Point mutations in a nanobody modelled against a DUF4296 domain-containing protein

The target is a DUF4296 domain-containing protein from a Flavobacteriales bacterium, and the sequence used may represent a single domain of it. The site is almost entirely helical and mixes hydrophobic side chains with polar and charged ones, many of them acidic.

Target sequence: MVKNWILIISIFFVGCLTNKSTELVIPRDQFKEILIDIHKMELNHLDSVSILESVLANHNISYDLYKNTILFYSEEPSTMLDILYEVEDSVLD

Starting nanobody (VHH, 124 residues): QVQLQESGGGLVQAGGSLRLSCAASGRTSGLNAMGWFRQAPGKEREFVAAVRWSNGKAYYADSVKGRFTISRDNAKNTVFLQMNSLKPEDTAVYYCAGLEITFTENIVAVRIYWGKGTQVTVSS

Here is the predicted structure of the unmutated complex.
Amino acid sequence: MVKNWILIISIFFVGCLTNKSTELVIPRDQFKEILIDIHKMELNHLDSVSILESVLANHNISYDLYKNTILFYSEEPSTMLDILYEVEDSVLD
Amino acid sequence: QVQLQESGGGLVQAGGSLRLSCAASGRTSGLNAMGWFRQAPGKEREFVAAVRWSNGKAYYADSVKGRFTISRDNAKNTVFLQMNSLKPEDTAVYYCAGLEITFTENIVAVRIYWGKGTQVTVSS
Repeated sequence: MVKNWILIISIFFVGCLTNKSTELVIPRDQFKEILIDIHKMELNHLDSVSILESVLANHNISYDLYKNTILFYSEEPSTMLDILYEVEDSVLD
Repeated sequence: QVQLQESGGGLVQAGGSLRLSCAASGRTSGLNAMGWFRQAPGKEREFVAAVRWSNGKAYYADSVKGRFTISRDNAKNTVFLQMNSLKPEDTAVYYCAGLEITFTENIVAVRIYWGKGTQVTVSS
């Protein structure tokens, strides 16, 4: 009985912590879409600060969350490199 | 602003070894990581390996783990890919990639840079 409750709590807490960690950074698919939108607007030669503010507003994402997401992926550069390749591939179509 | 130059590709028999080099030049102060992708004919470009510039931590695709070793020379802004136990399925153009992360007063930016690629051909 107690052993089963401990296992259930551990699984639940791992799931909750995983979801909480996901909420501390932008989900990967949304982060990719943000980077795509930024890249497309840079091709139109818009101001970089204005571009970032507009894209984040459209996604309802704060600058702090965006910055934290980049810092998070800076510790795992293989994932960031994969995302950036996917962004470039999506834009080139 | 960052230029990447690969070298060391070529033709090798299965089971053989090759060592790739990639030198970075230009404005390299924002480099966070360097690594390698590869693209076989008719396939999407895929991740192979990367090394984090600050601490030398290495990352590998499952398909090359245990056979390939990535390393860096900070003084020369150069990364190396030692490829051992090569298989015909390792045949591809290998591209050097650089991850730049910069912080300006007003913006944080991420960029990827690519080399021109170097051909690796593994014959059976």

All structures and changes in binding described here come from computation, and none has been measured. Residues are numbered sequentially along each chain, without an antibody numbering scheme.

In the starting model, the nanobody's CDR3 lies across target residues from Y63 to L84, CDR1 and CDR2 meet the target around P77, and the framework reaches target S78, L81, Y85 and E88. Each variant adds one mutation to the baseline, the best design up to that point.

Changing I to N at position 107, in CDR3, gives a better predicted binder. The isoleucine only grazes target V49 and Y63, whereas the asparagine forms a backbone hydrogen bond with Y63. Elsewhere, binder Y59 shifts from target S78 to E76, and binder I101 leaves target S74. A polar residue may suit a position where a hydrophobic one finds little to bury against. This variant becomes the baseline.

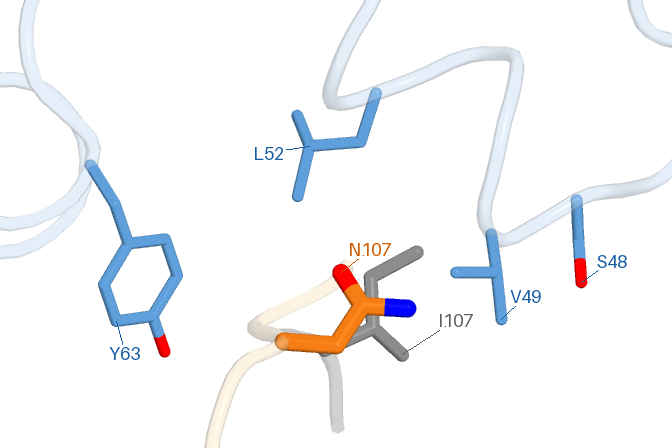
I to N at position 107, with the old side chain in gray, the new one in orange and target S48, V49, L52 and Y63 in blue. Throughout, dashed lines are the polar contacts of just the one model drawn; the text follows the consensus of the predictions, so the two can differ.

The variant with I to L at position 101, in CDR3, is neither a better nor a poorer predicted binder. The isoleucine rests against target I70, while the leucine makes only glancing contact with I70 and S74. A salt bridge also appears between binder R111 and target E42, and may offset the looser fit. The baseline keeps I101.

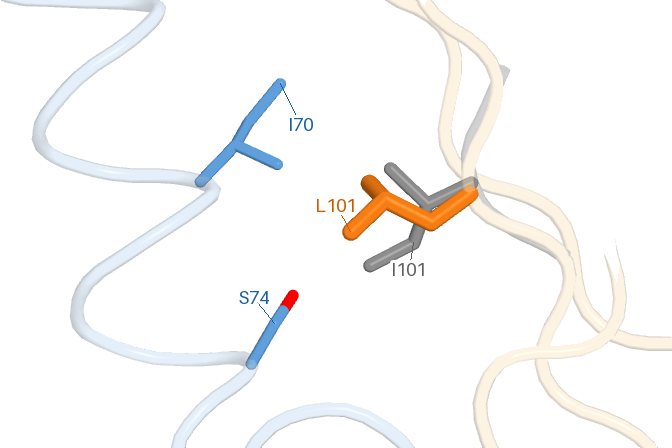
I to L at position 101, beside target I70 and S74.

Mutating L to E at position 99, also in CDR3, yields a comparable predicted binder. The glutamate keeps the leucine's contacts with target M80 and L81 and adds a hydrogen bond to target S74. Hydrogen bonds involving backbone also form from binder N32 to target S74 and from binder R45 to target Y85. These gains may be cancelled by the cost of placing a charge beside hydrophobic residues, and L99 is retained.

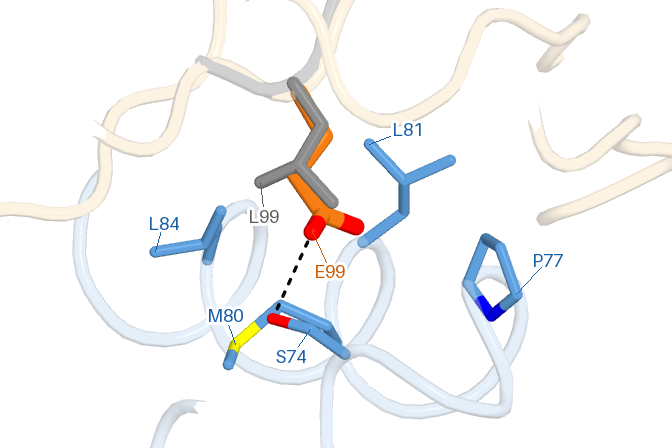
L to E at position 99, with target S74, P77, M80, L81 and L84.

With V to G at position 110, in CDR3, the design is about as good a predicted binder as the baseline. The valine sits against target I70 and L84, and glycine, lacking a side chain, only skims these and M80. New contacts elsewhere, including those of binder N32 and I101 with target S74, may compensate. The mutation is not carried forward.

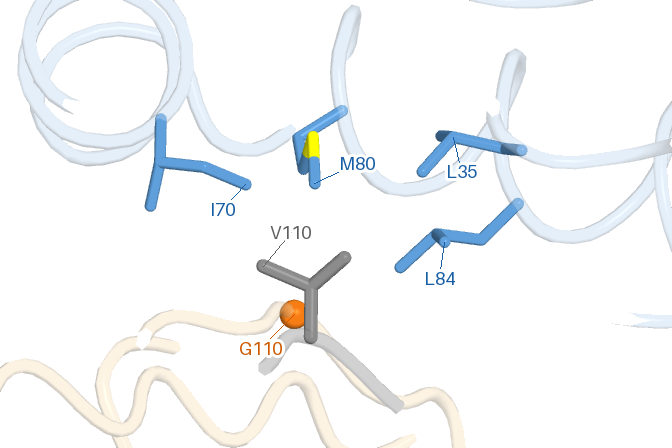
V to G at position 110, facing target L35, I70, M80 and L84.

A far poorer predicted binder results from R to W at position 111, in CDR3. Both side chains merely brush target L84, while binder V108 loses its contact with target Y66 and binder I101 regains target S74. These small shifts do not explain so large a drop. The bulky indole may disturb the loop, or the positive charge may matter near target E42. R111 stays.

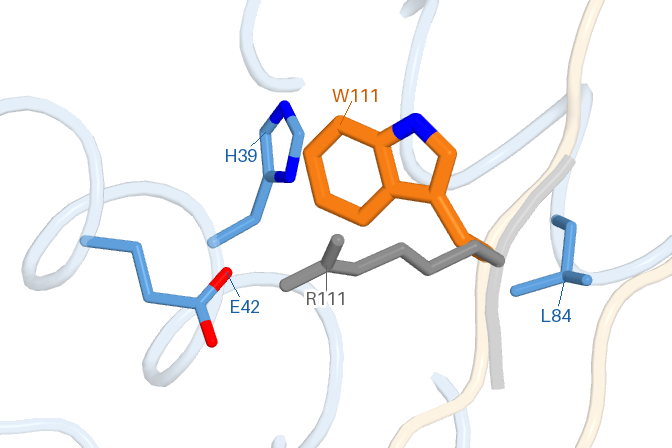
R to W at position 111, with target H39, E42 and L84.

In CDR2, R to G at position 52 leaves the design a similar predicted binder. The arginine lies against target E75 and hydrogen bonds to the backbone of S74 and E75, whereas glycine scarcely reaches target P77. Binder N32 takes up a hydrogen bond to the target S74 backbone, which suggests that a neighbor can stand in for the arginine. The baseline is unchanged.

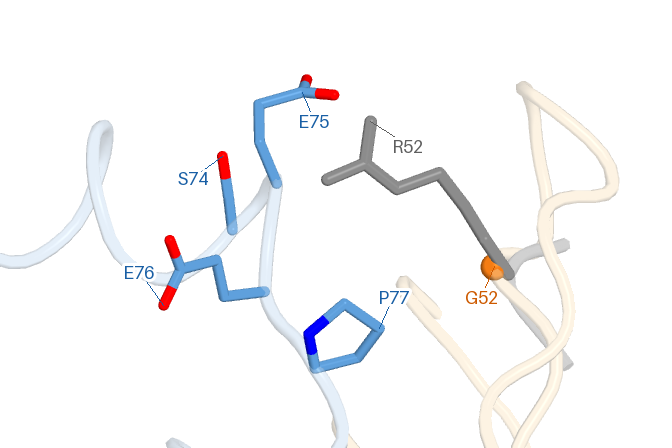
R to G at position 52, near target S74, E75, E76 and P77.

The mutation I to L at position 112, near the end of CDR3, produces a roughly equivalent predicted binder. The isoleucine contacts target L81 and L84, and the leucine contacts L84 and Y85. Trading one hydrophobic neighbor for another along the same helix appears to be an even exchange, and I112 is kept.

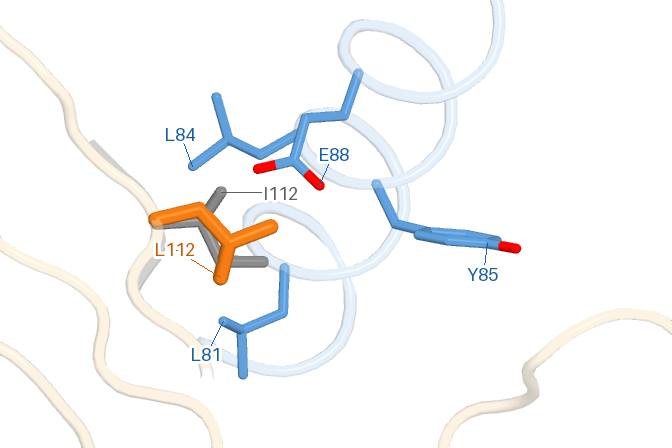
I to L at position 112, against target L81, L84, Y85 and E88.

The variant carrying V to P at position 110 is a better predicted binder. Proline preserves the valine's contacts with target I70 and L84 and extends them to L35 and M80. Binder Y59 and I101 also regain target S78 and S74, respectively. The compact ring probably fits this hydrophobic patch more fully, and its restricted backbone may steady CDR3. Since glycine was tolerated here, valine may have been making little use of the patch. P110 joins N107 in the baseline.

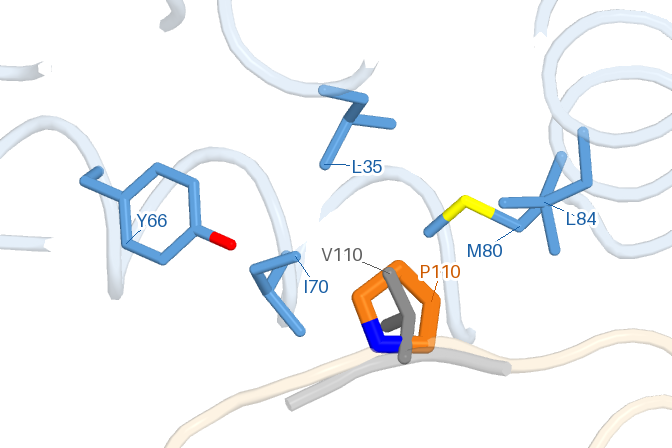
V to P at position 110, among target L35, Y66, I70, M80 and L84.

At the adjacent CDR3 residue, A to R at position 109 makes the design a better predicted binder. The alanine has no stable contact with the target, but the arginine lies along target I38 and forms a salt bridge with E42. Its long aliphatic stem and charged tip seem well matched to a hydrophobic residue and an acid one helical turn apart. Binder E105 also gains a backbone hydrogen bond with target Y63. The baseline now carries N107, R109 and P110.

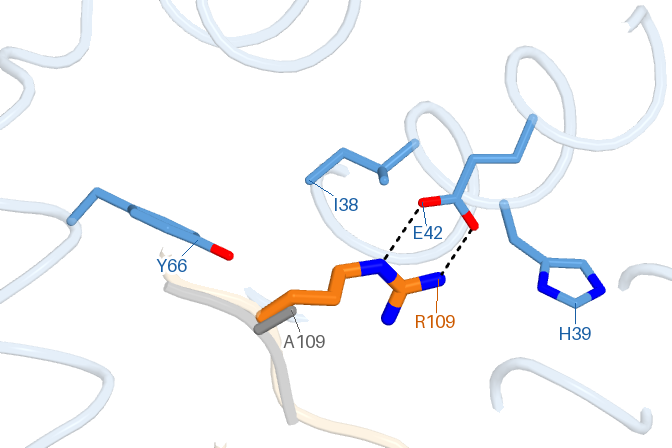
A to R at position 109, with target I38, H39, E42 and Y66.

Changing Y to A at position 59, in CDR2, gives a predicted binder on a par with the baseline. Alanine still touches target P77 but cannot make the tyrosine's hydrogen bond to the E75 backbone, and binder R52, L99 and I101 also lose contacts. In return, binder A50 and K57 settle against target P77, and K57 forms a salt bridge with target E76. This edge of the interface seems able to rearrange at little cost. Y59 is retained.

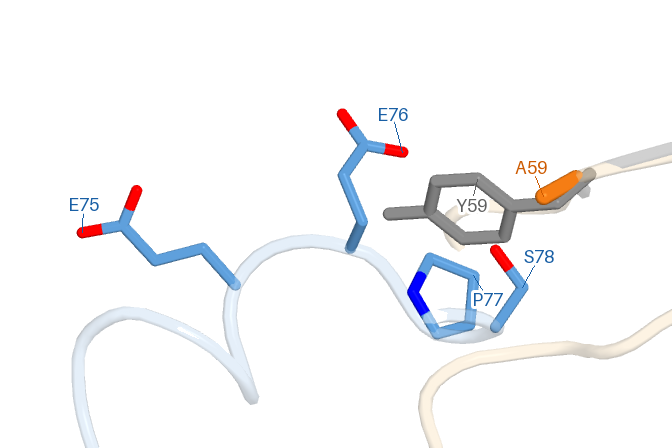
Y to A at position 59, beside target E75, E76, P77 and S78.

With R to N at position 109, the design is a poorer predicted binder. The contact with target I38 and the salt bridge to E42 disappear, and asparagine finds no lasting partner, probably because it is short and uncharged. Binder F103 also loses target I70, and binder E105 loses its hydrogen bond with target Y63. Gains at binder R52, Y59 and I101 apparently do not make up the difference, and R109 stays.

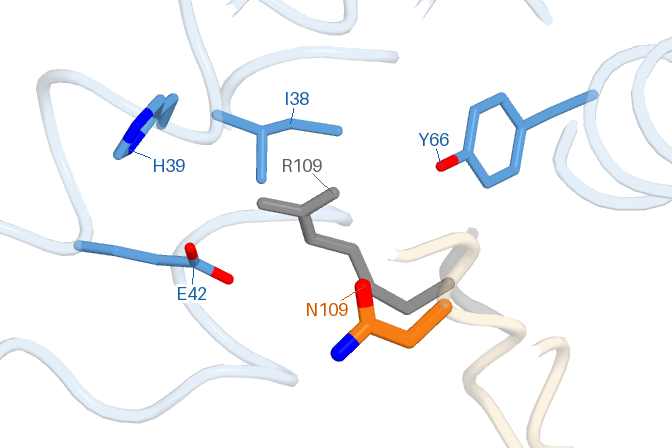
R to N at position 109, near target I38, H39, E42 and Y66.

Mutating R to K at position 111 yields a poorer predicted binder. In the current baseline, R111 forms a salt bridge with target E42, whereas lysine only grazes target L84. Positive charge alone therefore seems insufficient. Taken with the tryptophan variant, this points to a need for the reach and hydrogen-bonding geometry of arginine's guanidinium group. The baseline keeps R111.

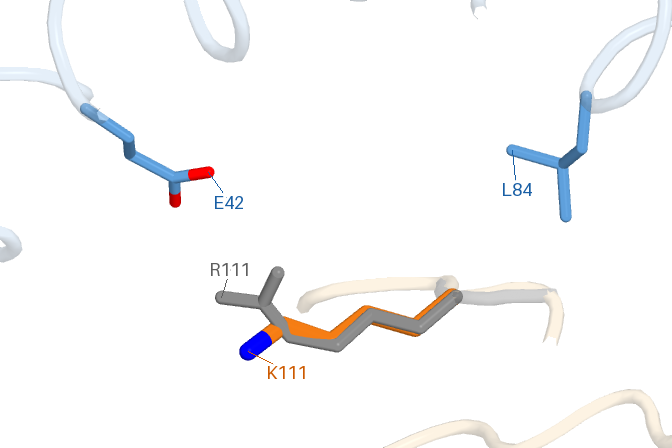
R to K at position 111, with target E42 and L84.

The variant with R to S at position 109 is a poorer predicted binder. Serine holds neither target I38 nor E42, and the loss spreads along CDR3: binder F103, E105 and P110 give up contacts with target I70, Y63 and L35, respectively, although binder N107 picks up target L52. The arginine may thus help position the surrounding loop. The mutation is set aside.

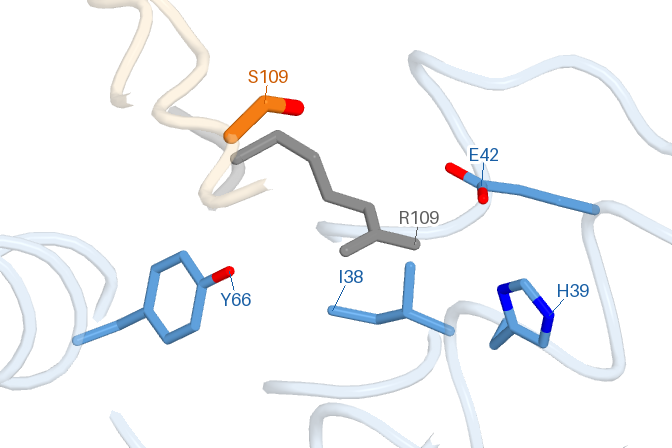
R to S at position 109, facing target I38, H39, E42 and Y66.

A poorer predicted binder also comes from R to D at position 109. Aspartate makes no persistent contact in place of those with target I38 and E42, and binder L99, I101 and F103 lose contacts while R52, Y59 and N107 gain others. A negative charge is ill suited to the vicinity of target E42, but the neutral replacements also fall behind, so losing the arginine's interactions is the simpler explanation. R109 is retained.

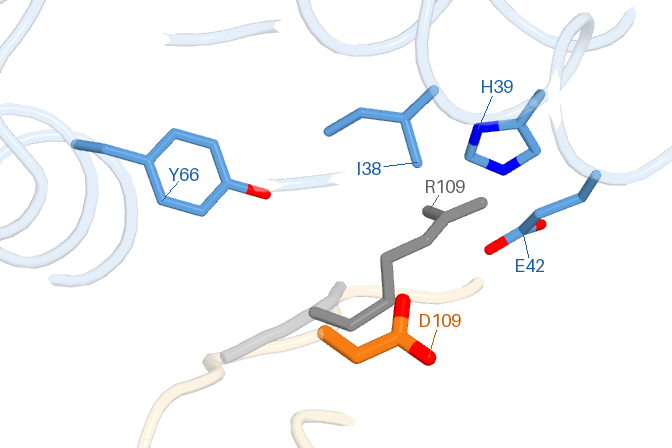
R to D at position 109, beside target I38, H39, E42 and Y66.

Changing P to Y at position 110 makes the design a far poorer predicted binder. Tyrosine retains the contacts with target L35, I70, M80 and L84, and also touches and hydrogen bonds to H39. However, binder F103 leaves target K67, and the backbone hydrogen bonds from binder E105 to target Y63 and from binder V108 to target Y66 are lost, with binder N106 bonding to Y63 instead. The large ring may displace the loop, so that richer contact at one position comes at the expense of its neighbors. P110 stays.

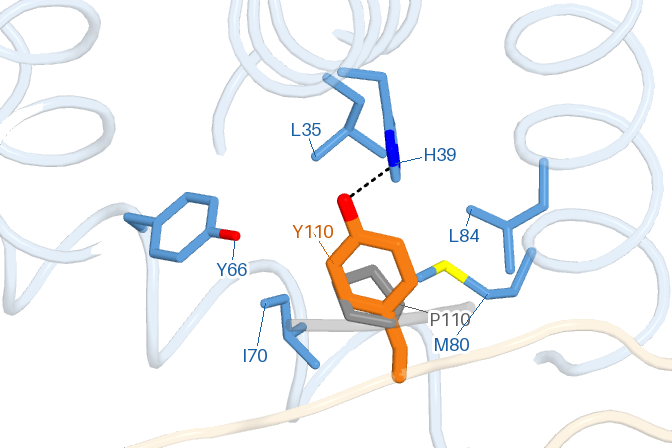
P to Y at position 110, among target L35, H39, Y66, I70, M80 and L84.

With I to S at position 112, the design is much the same as a predicted binder. Serine keeps the isoleucine's contact with target L84 but not L81, and binder F37 parts from target Y85. Possible compensation comes from binder R52 hydrogen bonding to the backbone of target S74 and E75, binder A50 meeting target P77, and binder E44 no longer lying near the like-charged target D89. The baseline is unchanged.

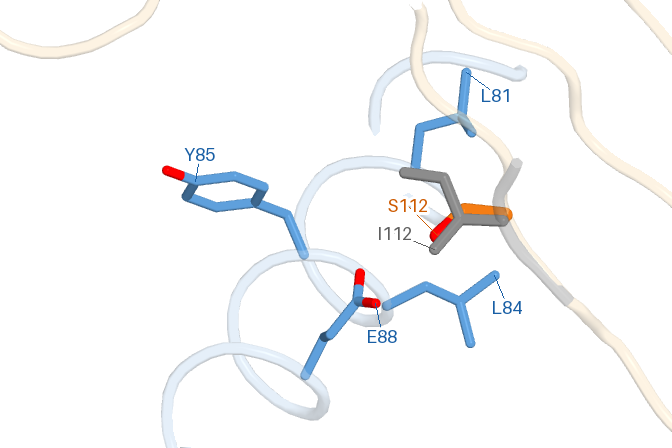
I to S at position 112, with target L81, L84, Y85 and E88.

The mutation I to T at position 112 gives a far poorer predicted binder. Like serine, threonine keeps target L84 and loses L81, and binder F37 leaves target Y85, so the local contacts do not explain the difference. This variant lacks the CDR2 gains seen with serine, and binder F103 and E105 lose their contacts with target I70 and Y63, although binder N107 gains target L52 and Y63. The drop may reflect these wider shifts. I112 is kept.

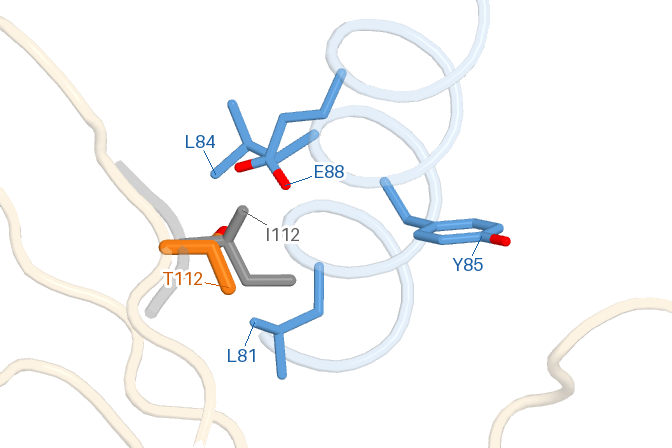
I to T at position 112, near target L81, L84, Y85 and E88.

The best design overall combines I to N at position 107, A to R at position 109 and V to P at position 110. It is a far better predicted binder than the starting nanobody, and its interface is modelled with confidence.

Final sequence: QVQLQESGGGLVQAGGSLRLSCAASGRTSGLNAMGWFRQAPGKEREFVAAVRWSNGKAYYADSVKGRFTISRDNAKNTVFLQMNSLKPEDTAVYYCAGLEITFTENNVRPRIYWGKGTQVTVSS

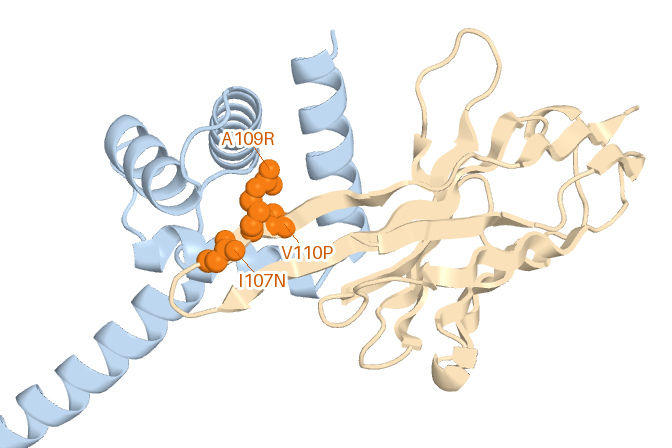
The whole final complex, with the target in pale blue, the binder in pale orange and the mutated side chains N107, R109 and P110 as orange spheres.

The predictions favor a binder whose CDR3 covers the target's hydrophobic helical surface and supplies arginines to the nearby target E42. Binder F103 and V108 cover the stretch from target Y63 to L71, while binder L99, P110 and I112 cover the patch around target M80, L81 and L84. Framework residues F37, R45 and W114 extend the interface over target Y85. The preferred side chains are asparagine over isoleucine at binder position 107, a compact proline at 110, and arginine at both 109 and 111, with isoleucine or leucine suitable at 112.

Binder positions 52, 59, 99 and 101 each tolerate the one replacement tried, without predicted gain. The models disfavor short polar or acidic residues at 109, a bulky aromatic at 110, lysine or tryptophan at 111, and threonine at 112, even though serine is tolerated there. They also suggest avoiding mutations that add local contacts while disturbing the backbone hydrogen bonds between CDR3 and target Y63 and Y66.